The target is a DUF1273 family protein from Candidatus Borkfalkia.

Target sequence: MKCALTGHRVLEKNFSLTALEEKLTEIIESGAGTFYCGMALGFDLACLGILASLKRERPLRLVACVPCADQSARYPYEMRRLYEELLEECDEKIVLHEHYEEGCMFERNRRMVDECDLVFAYLYAKRGGTYYTVRYAEKKGKRIIFY

Starting binder sequence: ESEARRQLRKIEAKVIKKFRGGKPISIDDLIKQLEKALKKVKNEEDKRFVEELLKAARKAKKGKYTPIFLFIFVIQYLKDYLKDDDDDDDDDDN

Modelled complex:
């Protein structure tokens, strides 16, 4: 079973890494063995960091789905270091474009939803790219688990 | 601004300095500084936030999280928590 990760870039004050780890563990125990990550700041990298840790104890496959090869160019220095470290933990890397192109983030999000059986979402506002992705997943009849 | 939040700003500065060519802060030092912040909290929101950072730091001390993941996450988590203006979450990169 394949799970796509989608979520806001800003983690709200009530966000908990402990709660996130518990939820990811439940999803794994329900049969998810493969996780798709869009490598965005916030929820994506938090999930991937925990999954990389869990992979040391469990058979997990991690897939990076990158909208463009230069995705991290505008990330803060510290976050680029984390990005590169976590990218090394991925078993597969899907790169849609060499450079940024208009709409490549939506294209990446649709690709992840299309390839997965399940979506795990961190959605606290009904607007923006995360909301679009959740609506797309609903249209495609995918099961959605919320953080 | 509360004493707890001033302590959290000091922690943020120390962790950023580690990545900007400053002296490294240890996981033990981070835990100690977070415990100081916890003693200063006056409300449940700040208490929960500090307790979550402490849990993450203690997991890293046990080897469950890498130090680089911990420190980078702490920077992002503190930056977001201490931010007064943050309505840019509608970006399309997820």
């Amino acid at each position: 079973m394949k799970c796509a990760l989608t979520g806001h870039r800003v983690l709200e004050k009530n966000f908990s890494l402990t709660a996130l780890e518990e939820k990811l563990t439940e999803i794994i125990e329900s049969g998810a063995g493969t996780f798709y990550c869009g490598m965005a700041l916030g929820f994506d990298l938090a999930c991937l960091g925990i999954l990389a840790s869990l992979k040391r104890e469990r058979p997990l496959r991690l897939v990076a789905c990158v909208p463009c090869a230069d995705q991290s160019a505008r990330y803060p220095y510290e976050m680029r270091r984390l990005y590169e470290e976590l990218l090394e933990e991925c078993d597969e890397k899907i790169v849609l474009h060499e450079h940024y192109e208009e709409g490549c983030m939506f294209e990446r999000n649709r690709r992840m939803v299309d390839e997965c059986d399940l979506v795990f979402a961190y959605l606290y506002a009904k607007r923006g790219g995360t909301y679009y992705t959740v609506r797309y997943a609903e249209k495609k009849g995918k099961r959605i688990i919320f953080y | 601004e509360s004493e707890a939040r001033r302590q959290l700003r000091k922690i943020e500065a120390k962790v950023i300095k580690k990545f900007r060519g400053g002296k490294p802060i240890s996981i033990d030092d981070l835990i100690k500084q977070l415990e100081k912040a916890l003693k200063k909290v006056k409300n449940e929101e700040d208490k929960r936030f500090v307790e979550e950072l402490l849990k993450a730091a203690r997991k890293a001390k046990k080897g469950k999280y890498t130090p680089i993941f911990l420190f980078i996450f702490v920077i992002q988590y503190l930056k977001d928590y201490l931010k007064d203006d943050d309505d840019d979450d509608d970006d399309d990169d997820n």

All structures and effects on binding described here come from computer prediction, not from laboratory measurement.

## Mutant 1

The starting binder is the first template. Its Glu52, in helix 3, hydrogen-bonds to target Ser16 and Thr18, and its loop residue Tyr65 to target Glu21. What follows from swapping Glu52 to Gln and Tyr65 to Ala?

Predicted affinity decreases sharply, and the mutant has no reliable pose. Alanine cannot make tyrosine's hydrogen bond, a plausible cause, though either swap could be responsible.

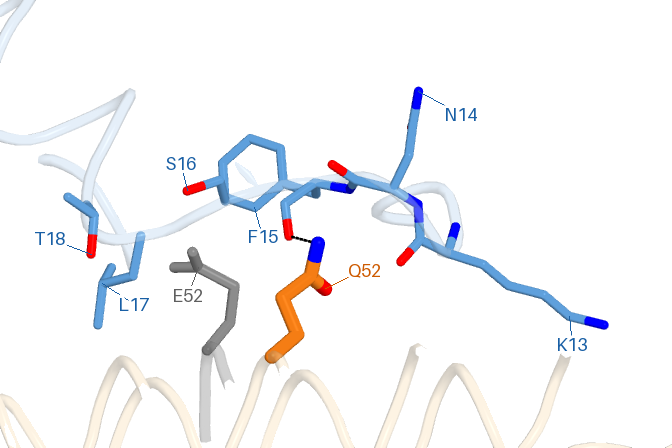
Glu52 to Gln near target Ser16 and Thr18, with the old side chain gray, the new one orange and target residues blue. Here and below, any dashes link polar atoms that lie close in one sampled model; only those that persist from model to model count as bonds in the text.

## Mutant 2

Binder Lys64 forms a salt bridge with target Glu57 and a backbone hydrogen bond to Ser53, while Thr66, in the same loop, has no lasting contact. How do Lys64 to Gly and Thr66 to Val fare?

The pair is computed to be highly unfavorable, and the binder's placement becomes uncertain. Glycine removes the charge and may loosen the loop, while valine removes a hydroxyl that could support its shape.

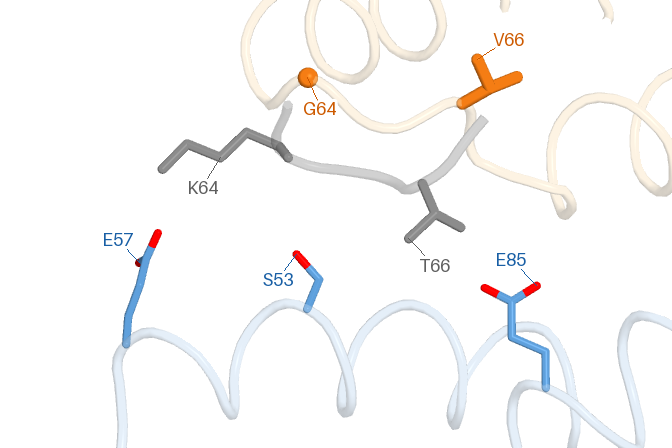
Lys64 to Gly and Thr66 to Val, laid onto the template's pose, with target Ser53, Glu57 and Glu85.

## Mutant 3

Binder Glu52 lies against target Ser16 and bonds to it and Thr18, whereas Thr66 has no regular partner. What if both shrink, Glu52 to Asn and Thr66 to Ser?

Predicted affinity increases greatly, and this becomes the template. Asn52 keeps the Ser16 contact and hydrogen-bonds to the backbone of target Phe15, while Ser66 remains unengaged. Binder Ala56, Lys59 and Tyr65 gain packing against target Leu17, Thr18 and Glu21, respectively. A shorter side chain at 52 may let helix 3 settle closer, although serine's share is unknown.

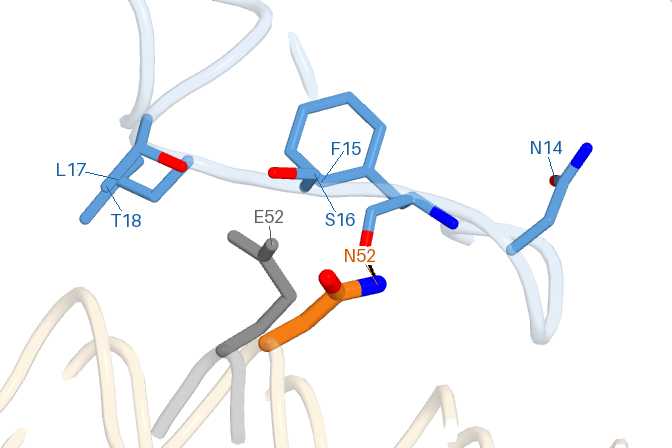
Glu52 to Asn beside target Asn14, Phe15 and Ser16.

## Mutant 4

Binder Asn52 bonds to the target's Phe15 backbone, and Asp93, in the acidic tail, rests against target Arg9, Ala40 and Met105. What do Asn52 to Met and Asp93 to Ser do?

A large decrease in affinity is predicted. Met52 still touches Ser16 but loses the hydrogen bond, and helix 3 gives up packing on target Leu17. Ser93 only grazes the target. A longer, nonpolar side chain probably suits the exposed backbone poorly, though the tail swap may contribute.

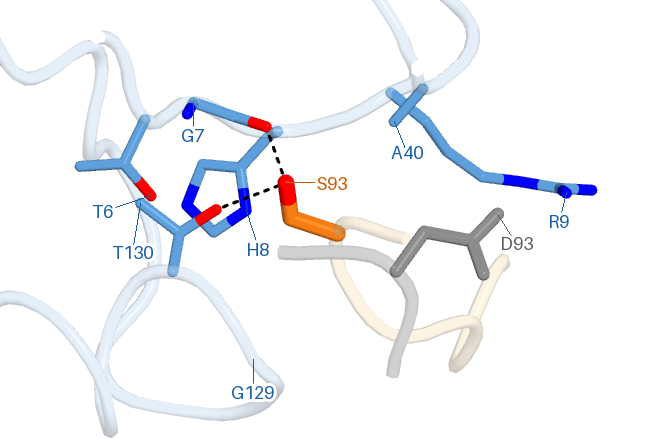
Asp93 to Ser near target Arg9, Ala40 and Gly129.

## Mutant 5

In the binder's loop, Gly63 brushes target Arg56, and Tyr65 lies against target Leu17 and Glu21, hydrogen-bonding to the latter. What is the effect of Gly63 to Glu with Tyr65 to Lys?

The computed effect is strongly unfavorable, with no trustworthy pose. Although both new charges look complementary to the target, the loop may depend more on glycine's backbone freedom or tyrosine's ring.

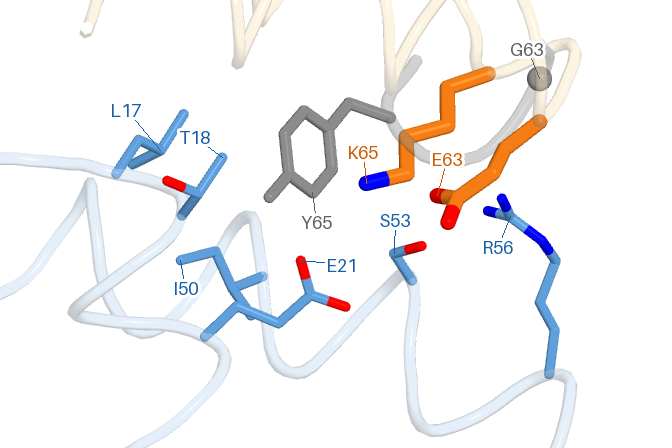
Tyr65 to Lys and Gly63 to Glu, laid onto the template's pose, with target Leu17, Glu21 and Arg56.

## Mutant 6

On binder helix 4, Ile68 touches target Glu85, while Tyr77 contacts target Leu11 and Phe15 and bonds to the backbone of Lys13 and Phe15. How does the design respond to Ile68 to Met and Tyr77 to Gln?

Predicted affinity increases, so both swaps enter the template. Met68 reaches target Arg81 as well as Glu85, perhaps because it is longer and more flexible. Gln77 retains only the Leu11 contact, and binder Asn94 loses hydrogen bonds, so the contacts do not fully explain the gain.

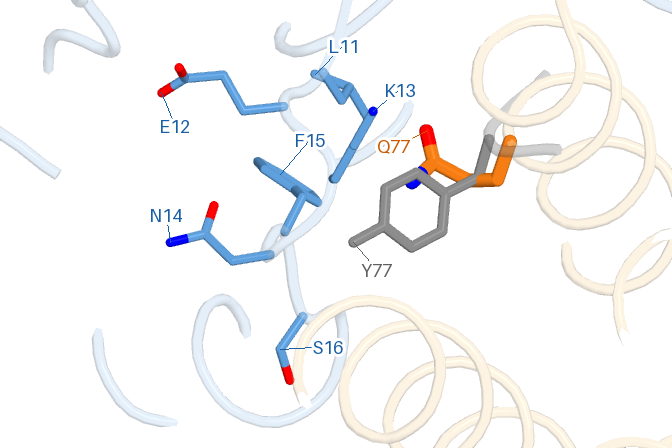
Tyr77 to Gln beside target Leu11, Lys13 and Phe15.

## Mutant 7

Binder Gly63 has no persistent contact in this template, and Phe73, in helix 4, sits against target Leu11, Phe15 and Leu17. What comes of Gly63 to Ala and Phe73 to Leu?

Affinity is predicted to decrease steeply. Leu73 touches Leu17 and Ala46 but leaves Leu11 and Phe15, and Ala63 just skims target Ser53. New backbone hydrogen bonds from binder Gln77 and Asp80 do not compensate. Leucine may be too small for this hydrophobic patch, or alanine may strain the loop.

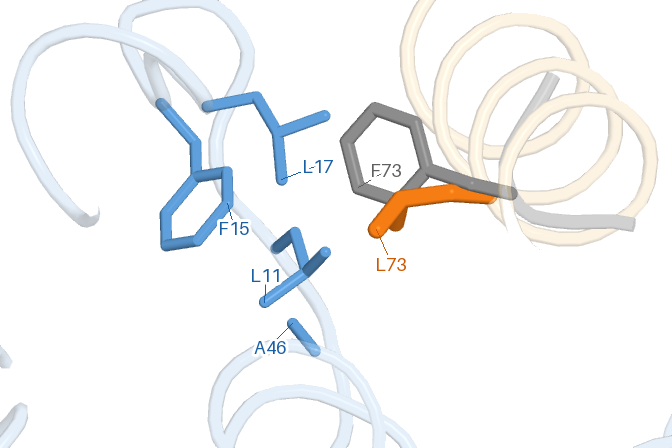
Phe73 to Leu among target Leu11, Phe15, Leu17 and Ala46.

## Mutant 8

Binder Lys59 touches target Thr18 and forms a salt bridge with Glu21. Binder Phe69, in helix 4, nestles among target Leu17, Ala46, Gly49, Ile50 and Leu82. Where do Lys59 to Gln and Phe69 to Tyr lead?

Together they are computed to be very unfavorable. Gln59 holds no steady contact, and Tyr69 bonds to the Ala46 backbone but loses Ile50. The missing salt bridge, a hydroxyl crowding a nonpolar pocket, or both could explain this.

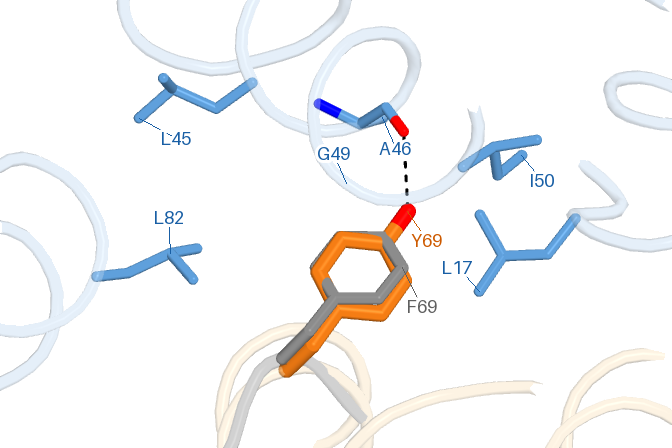
Phe69 to Tyr among target Leu17, Ala46, Gly49, Ile50 and Leu82.

## Mutant 9

In the binder's tail, Asp92 now touches target Gly128 and Asp93 hydrogen-bonds to target Thr130. What happens with Asp92 to Asn and Asp93 to Ala?

Predicted affinity stays about level, and the template is kept. Asn92 bonds backbone to backbone with target Gly129, and Ala93 meets target Met105 and Phe106. The tail seems to trade one loose arrangement for another without needing these charges.

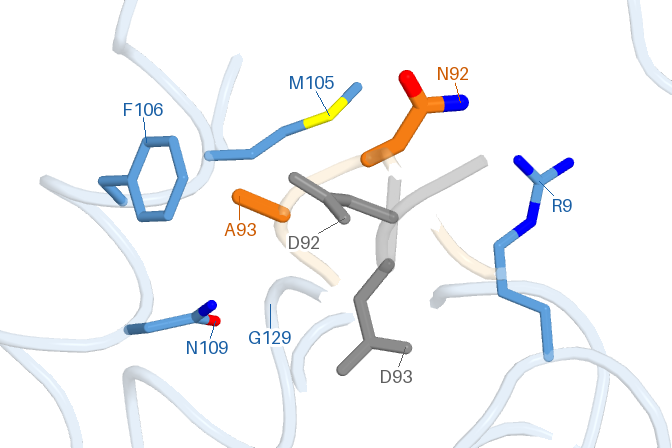
Asp93 to Ala and Asp92 to Asn, the old binder laid onto the new pose, with target Met105, Phe106 and Gly129.

## Mutant 10

Binder Gln76, in helix 4, scarcely reaches target Met79, while the terminal Asn94 touches target Met105 and bonds through backbone to Arg108. What results from Gln76 to Trp and Asn94 to His?

The pair is computed to be neutral and is not retained. Trp76 lies against target Pro76 and Met79, while His94 has no stable partner. The gain and loss may cancel, or neither may matter much.

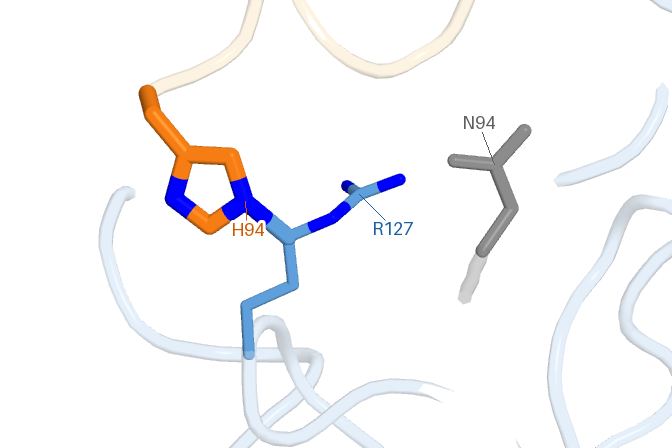
Asn94 to His, the old binder laid onto the new pose, with target Arg127.

## Mutant 11

On binder helix 3, Glu45 forms a salt bridge with target Lys13, and Asn52 bonds to the backbone of target Asn14 and Phe15. How do Glu45 to Tyr and Asn52 to His perform?

There is a large decrease in predicted affinity. Tyr45 disengages, and His52 packs along the target loop but loses the Phe15 hydrogen bond. Binder Lys59 and Tyr65 also lose packing. Extra bulk at 52 may again hold the helix away, with the broken salt bridge as another suspect.

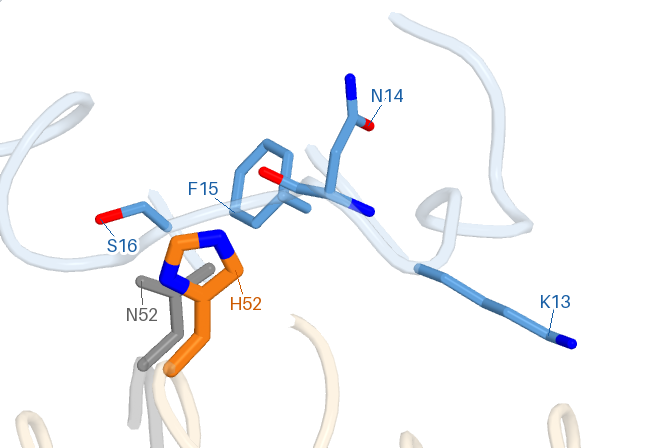
Asn52 to His beside target Asn14, Phe15 and Ser16.

## Mutant 12

Binder Tyr65 contacts target Leu17 and bonds to Glu21, and binder Tyr81, in helix 4, leans on target Lys13. What about Tyr65 to His and Tyr81 to Ile?

The combination is computed to be unfavorable. Ile81 preserves the Lys13 contact, but His65 makes only glancing contact with target Glu21, Ile50 and Ser53. Position 65 is thus the likelier cause: histidine, like alanine and lysine, lacks tyrosine's combination of ring and far-reaching hydroxyl.

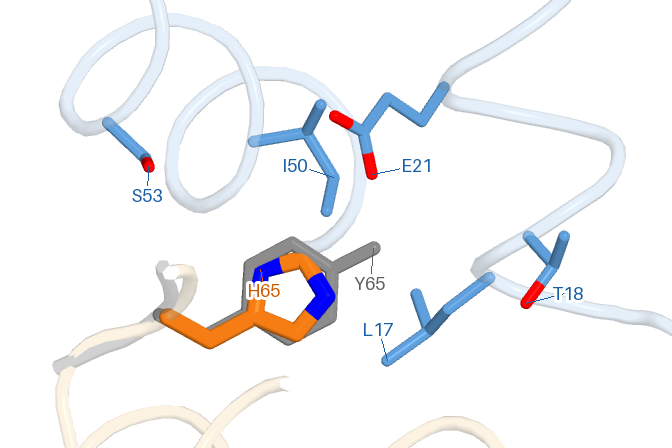
Tyr65 to His near target Leu17, Glu21, Ile50 and Ser53.

## Mutant 13

Binder Phe19, in helix 1, rests on target Glu78 and Arg81, and tail residue Asp89 forms a salt bridge with target Arg127. What do Phe19 to Tyr and Asp89 to Tyr bring?

Predicted affinity hardly changes, so the template stands. Tyr19 keeps Glu78 but loses Arg81, and Tyr89 touches Arg127 without a charge pair. Either aromatic ring appears acceptable at 19, and the tail's salt bridge looks dispensable.

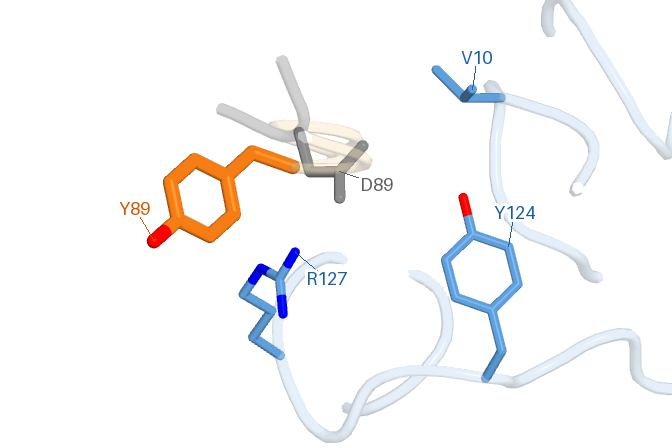
Asp89 to Tyr near target Val10, Tyr124 and Arg127.

## Mutant 14

Binder Phe69 occupies the hydrophobic pocket around target Gly49, while Ile75, also in helix 4, lightly touches target Glu78. What is expected from Phe69 to Met and Ile75 to Val?

Predicted affinity decreases greatly. Met69 retains target Leu17 and Gly49 but loses Ala46, Ile50 and Leu82, and Val75 falls out of contact. Binder Arg20 also loses its salt bridge to Glu78. A slim side chain probably underfills the pocket. Alongside the tyrosine result, this suggests a close fit for phenylalanine, though neither swap is tested alone.

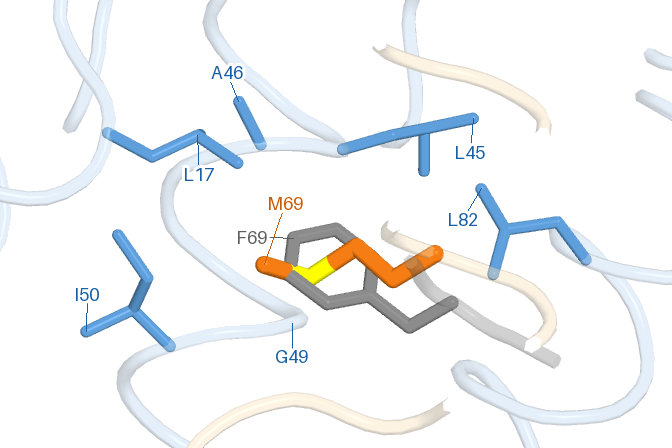
Phe69 to Met among target Leu17, Ala46, Gly49, Ile50 and Leu82.

## Mutant 15

Binder Lys64 pairs with target Glu57 and bonds through backbone to Ser53, and binder Asp89 pairs with target Arg127. What if the charges are conserved, with Lys64 to Arg and Asp89 to Glu?

The computed effect is negligible, and the template remains. Arg64 keeps those interactions and adds a salt bridge to target Glu21, while Glu89 loses its partner. Unlike glycine, either long, positive side chain seems to serve at 64.

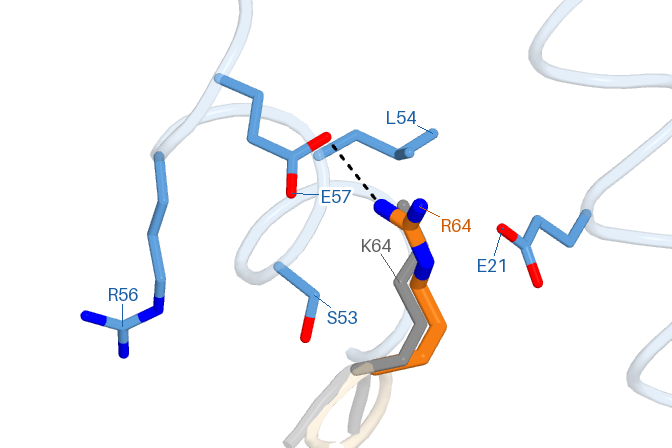
Lys64 to Arg near target Glu21, Ser53 and Glu57.

## Mutant 16

In binder helix 4, Ile72 touches target Glu78, Met79 and Leu82, and Gln77 touches target Leu11. What is the effect of Ile72 to Ala with Gln77 to Arg?

The pair is computed to be favorable and joins the template. Arg77 keeps the packing and hydrogen-bonds to the backbone of target Leu11, Glu12 and Lys13, while Ala72 loses only Met79. Binder Phe19 and Arg20 gain contact with target Tyr77. Arginine's reach and hydrogen-bond donors probably suit the loop's carbonyls, and alanine may allow a closer approach.

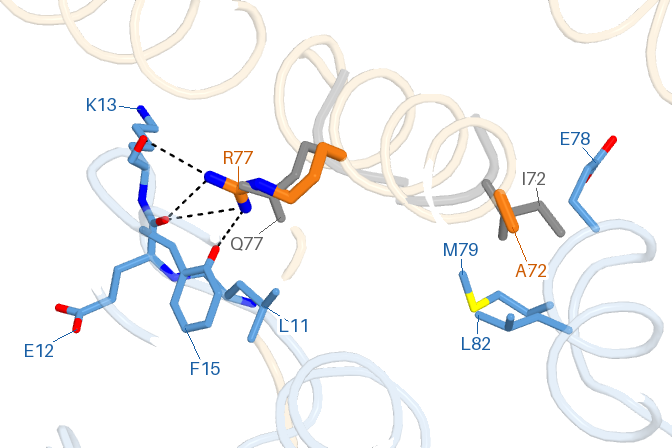
Gln77 to Arg and Ile72 to Ala, with target Leu11, Glu12, Lys13, Glu78 and Leu82.

## Mutant 17

Binder Phe19 now lies against target Tyr77, Glu78 and Arg81, while the binder's loop residue Asp84 has no consistent contact. How do Phe19 to Val and Asp84 to Ala turn out?

Predicted affinity decreases. Val19 still touches Tyr77 and Glu78 but trades packing on Arg81 for a backbone hydrogen bond, and Ala84 stays unengaged. Binder Phe73 also loses target Leu11. Since tyrosine is tolerated at 19, the loss may reflect the missing ring.

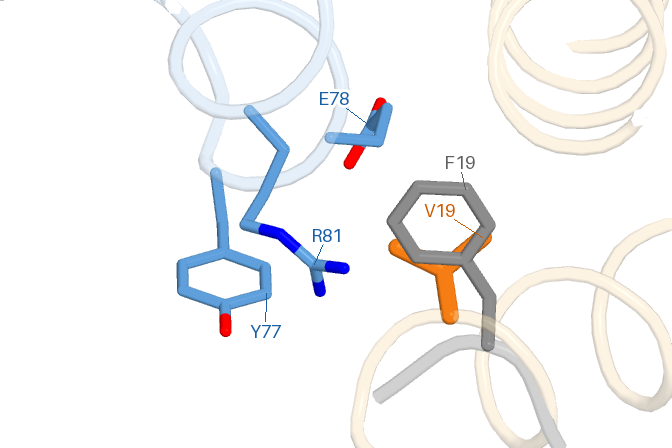
Phe19 to Val beside target Tyr77, Glu78 and Arg81.

## The final design

Mutant 16 is the best overall, with a confidently modelled interface and far higher predicted affinity than the start. It carries Glu52 to Asn, Thr66 to Ser, Ile68 to Met, Ile72 to Ala and Tyr77 to Arg, the last by way of Gln.

Final binder sequence: ESEARRQLRKIEAKVIKKFRGGKPISIDDLIKQLEKALKKVKNEEDKRFVENLLKAARKAKKGKYSPMFLFAFVIQRLKDYLKDDDDDDDDDDN

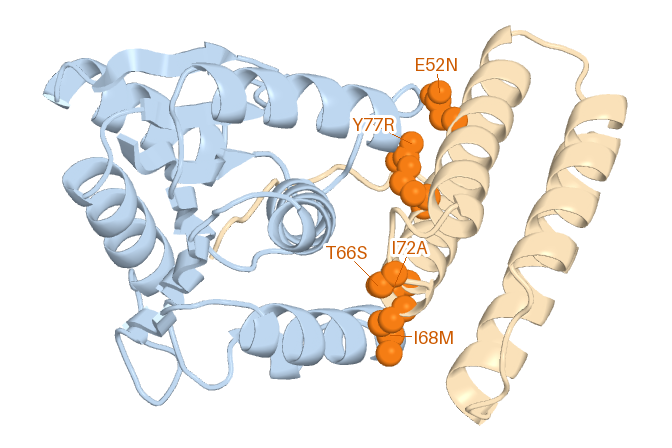
The final complex, with the target pale blue, the binder pale orange and side chains differing from the start as orange spheres.

## What the target wants

Because the swaps come in pairs, preferences at single positions are inferences. The predictions favor a hydrophobic center, with binder Phe69 in the pocket around target Gly49 and Phe73 over target Leu11, Phe15 and Leu17. Met68 and a small Ala72 fit alongside, and an aromatic ring at 19 covers target Glu78.

Along the target loop from Leu11 to Ser16, they favor side chains that bond to backbone: a short Asn at binder position 52 and a long Arg at 77. They also favor keeping binder Glu45 opposite target Lys13, Lys59 and Tyr65 opposite target Glu21, and Lys or Arg at 64 opposite target Glu57.

The predictions argue against extra bulk at binder position 52, replacing Gly63 or Tyr65, shrinking the rings at 19, 69 and 73, and adding a hydroxyl at 69. The acidic tail shifts between partners and appears to offer little to gain.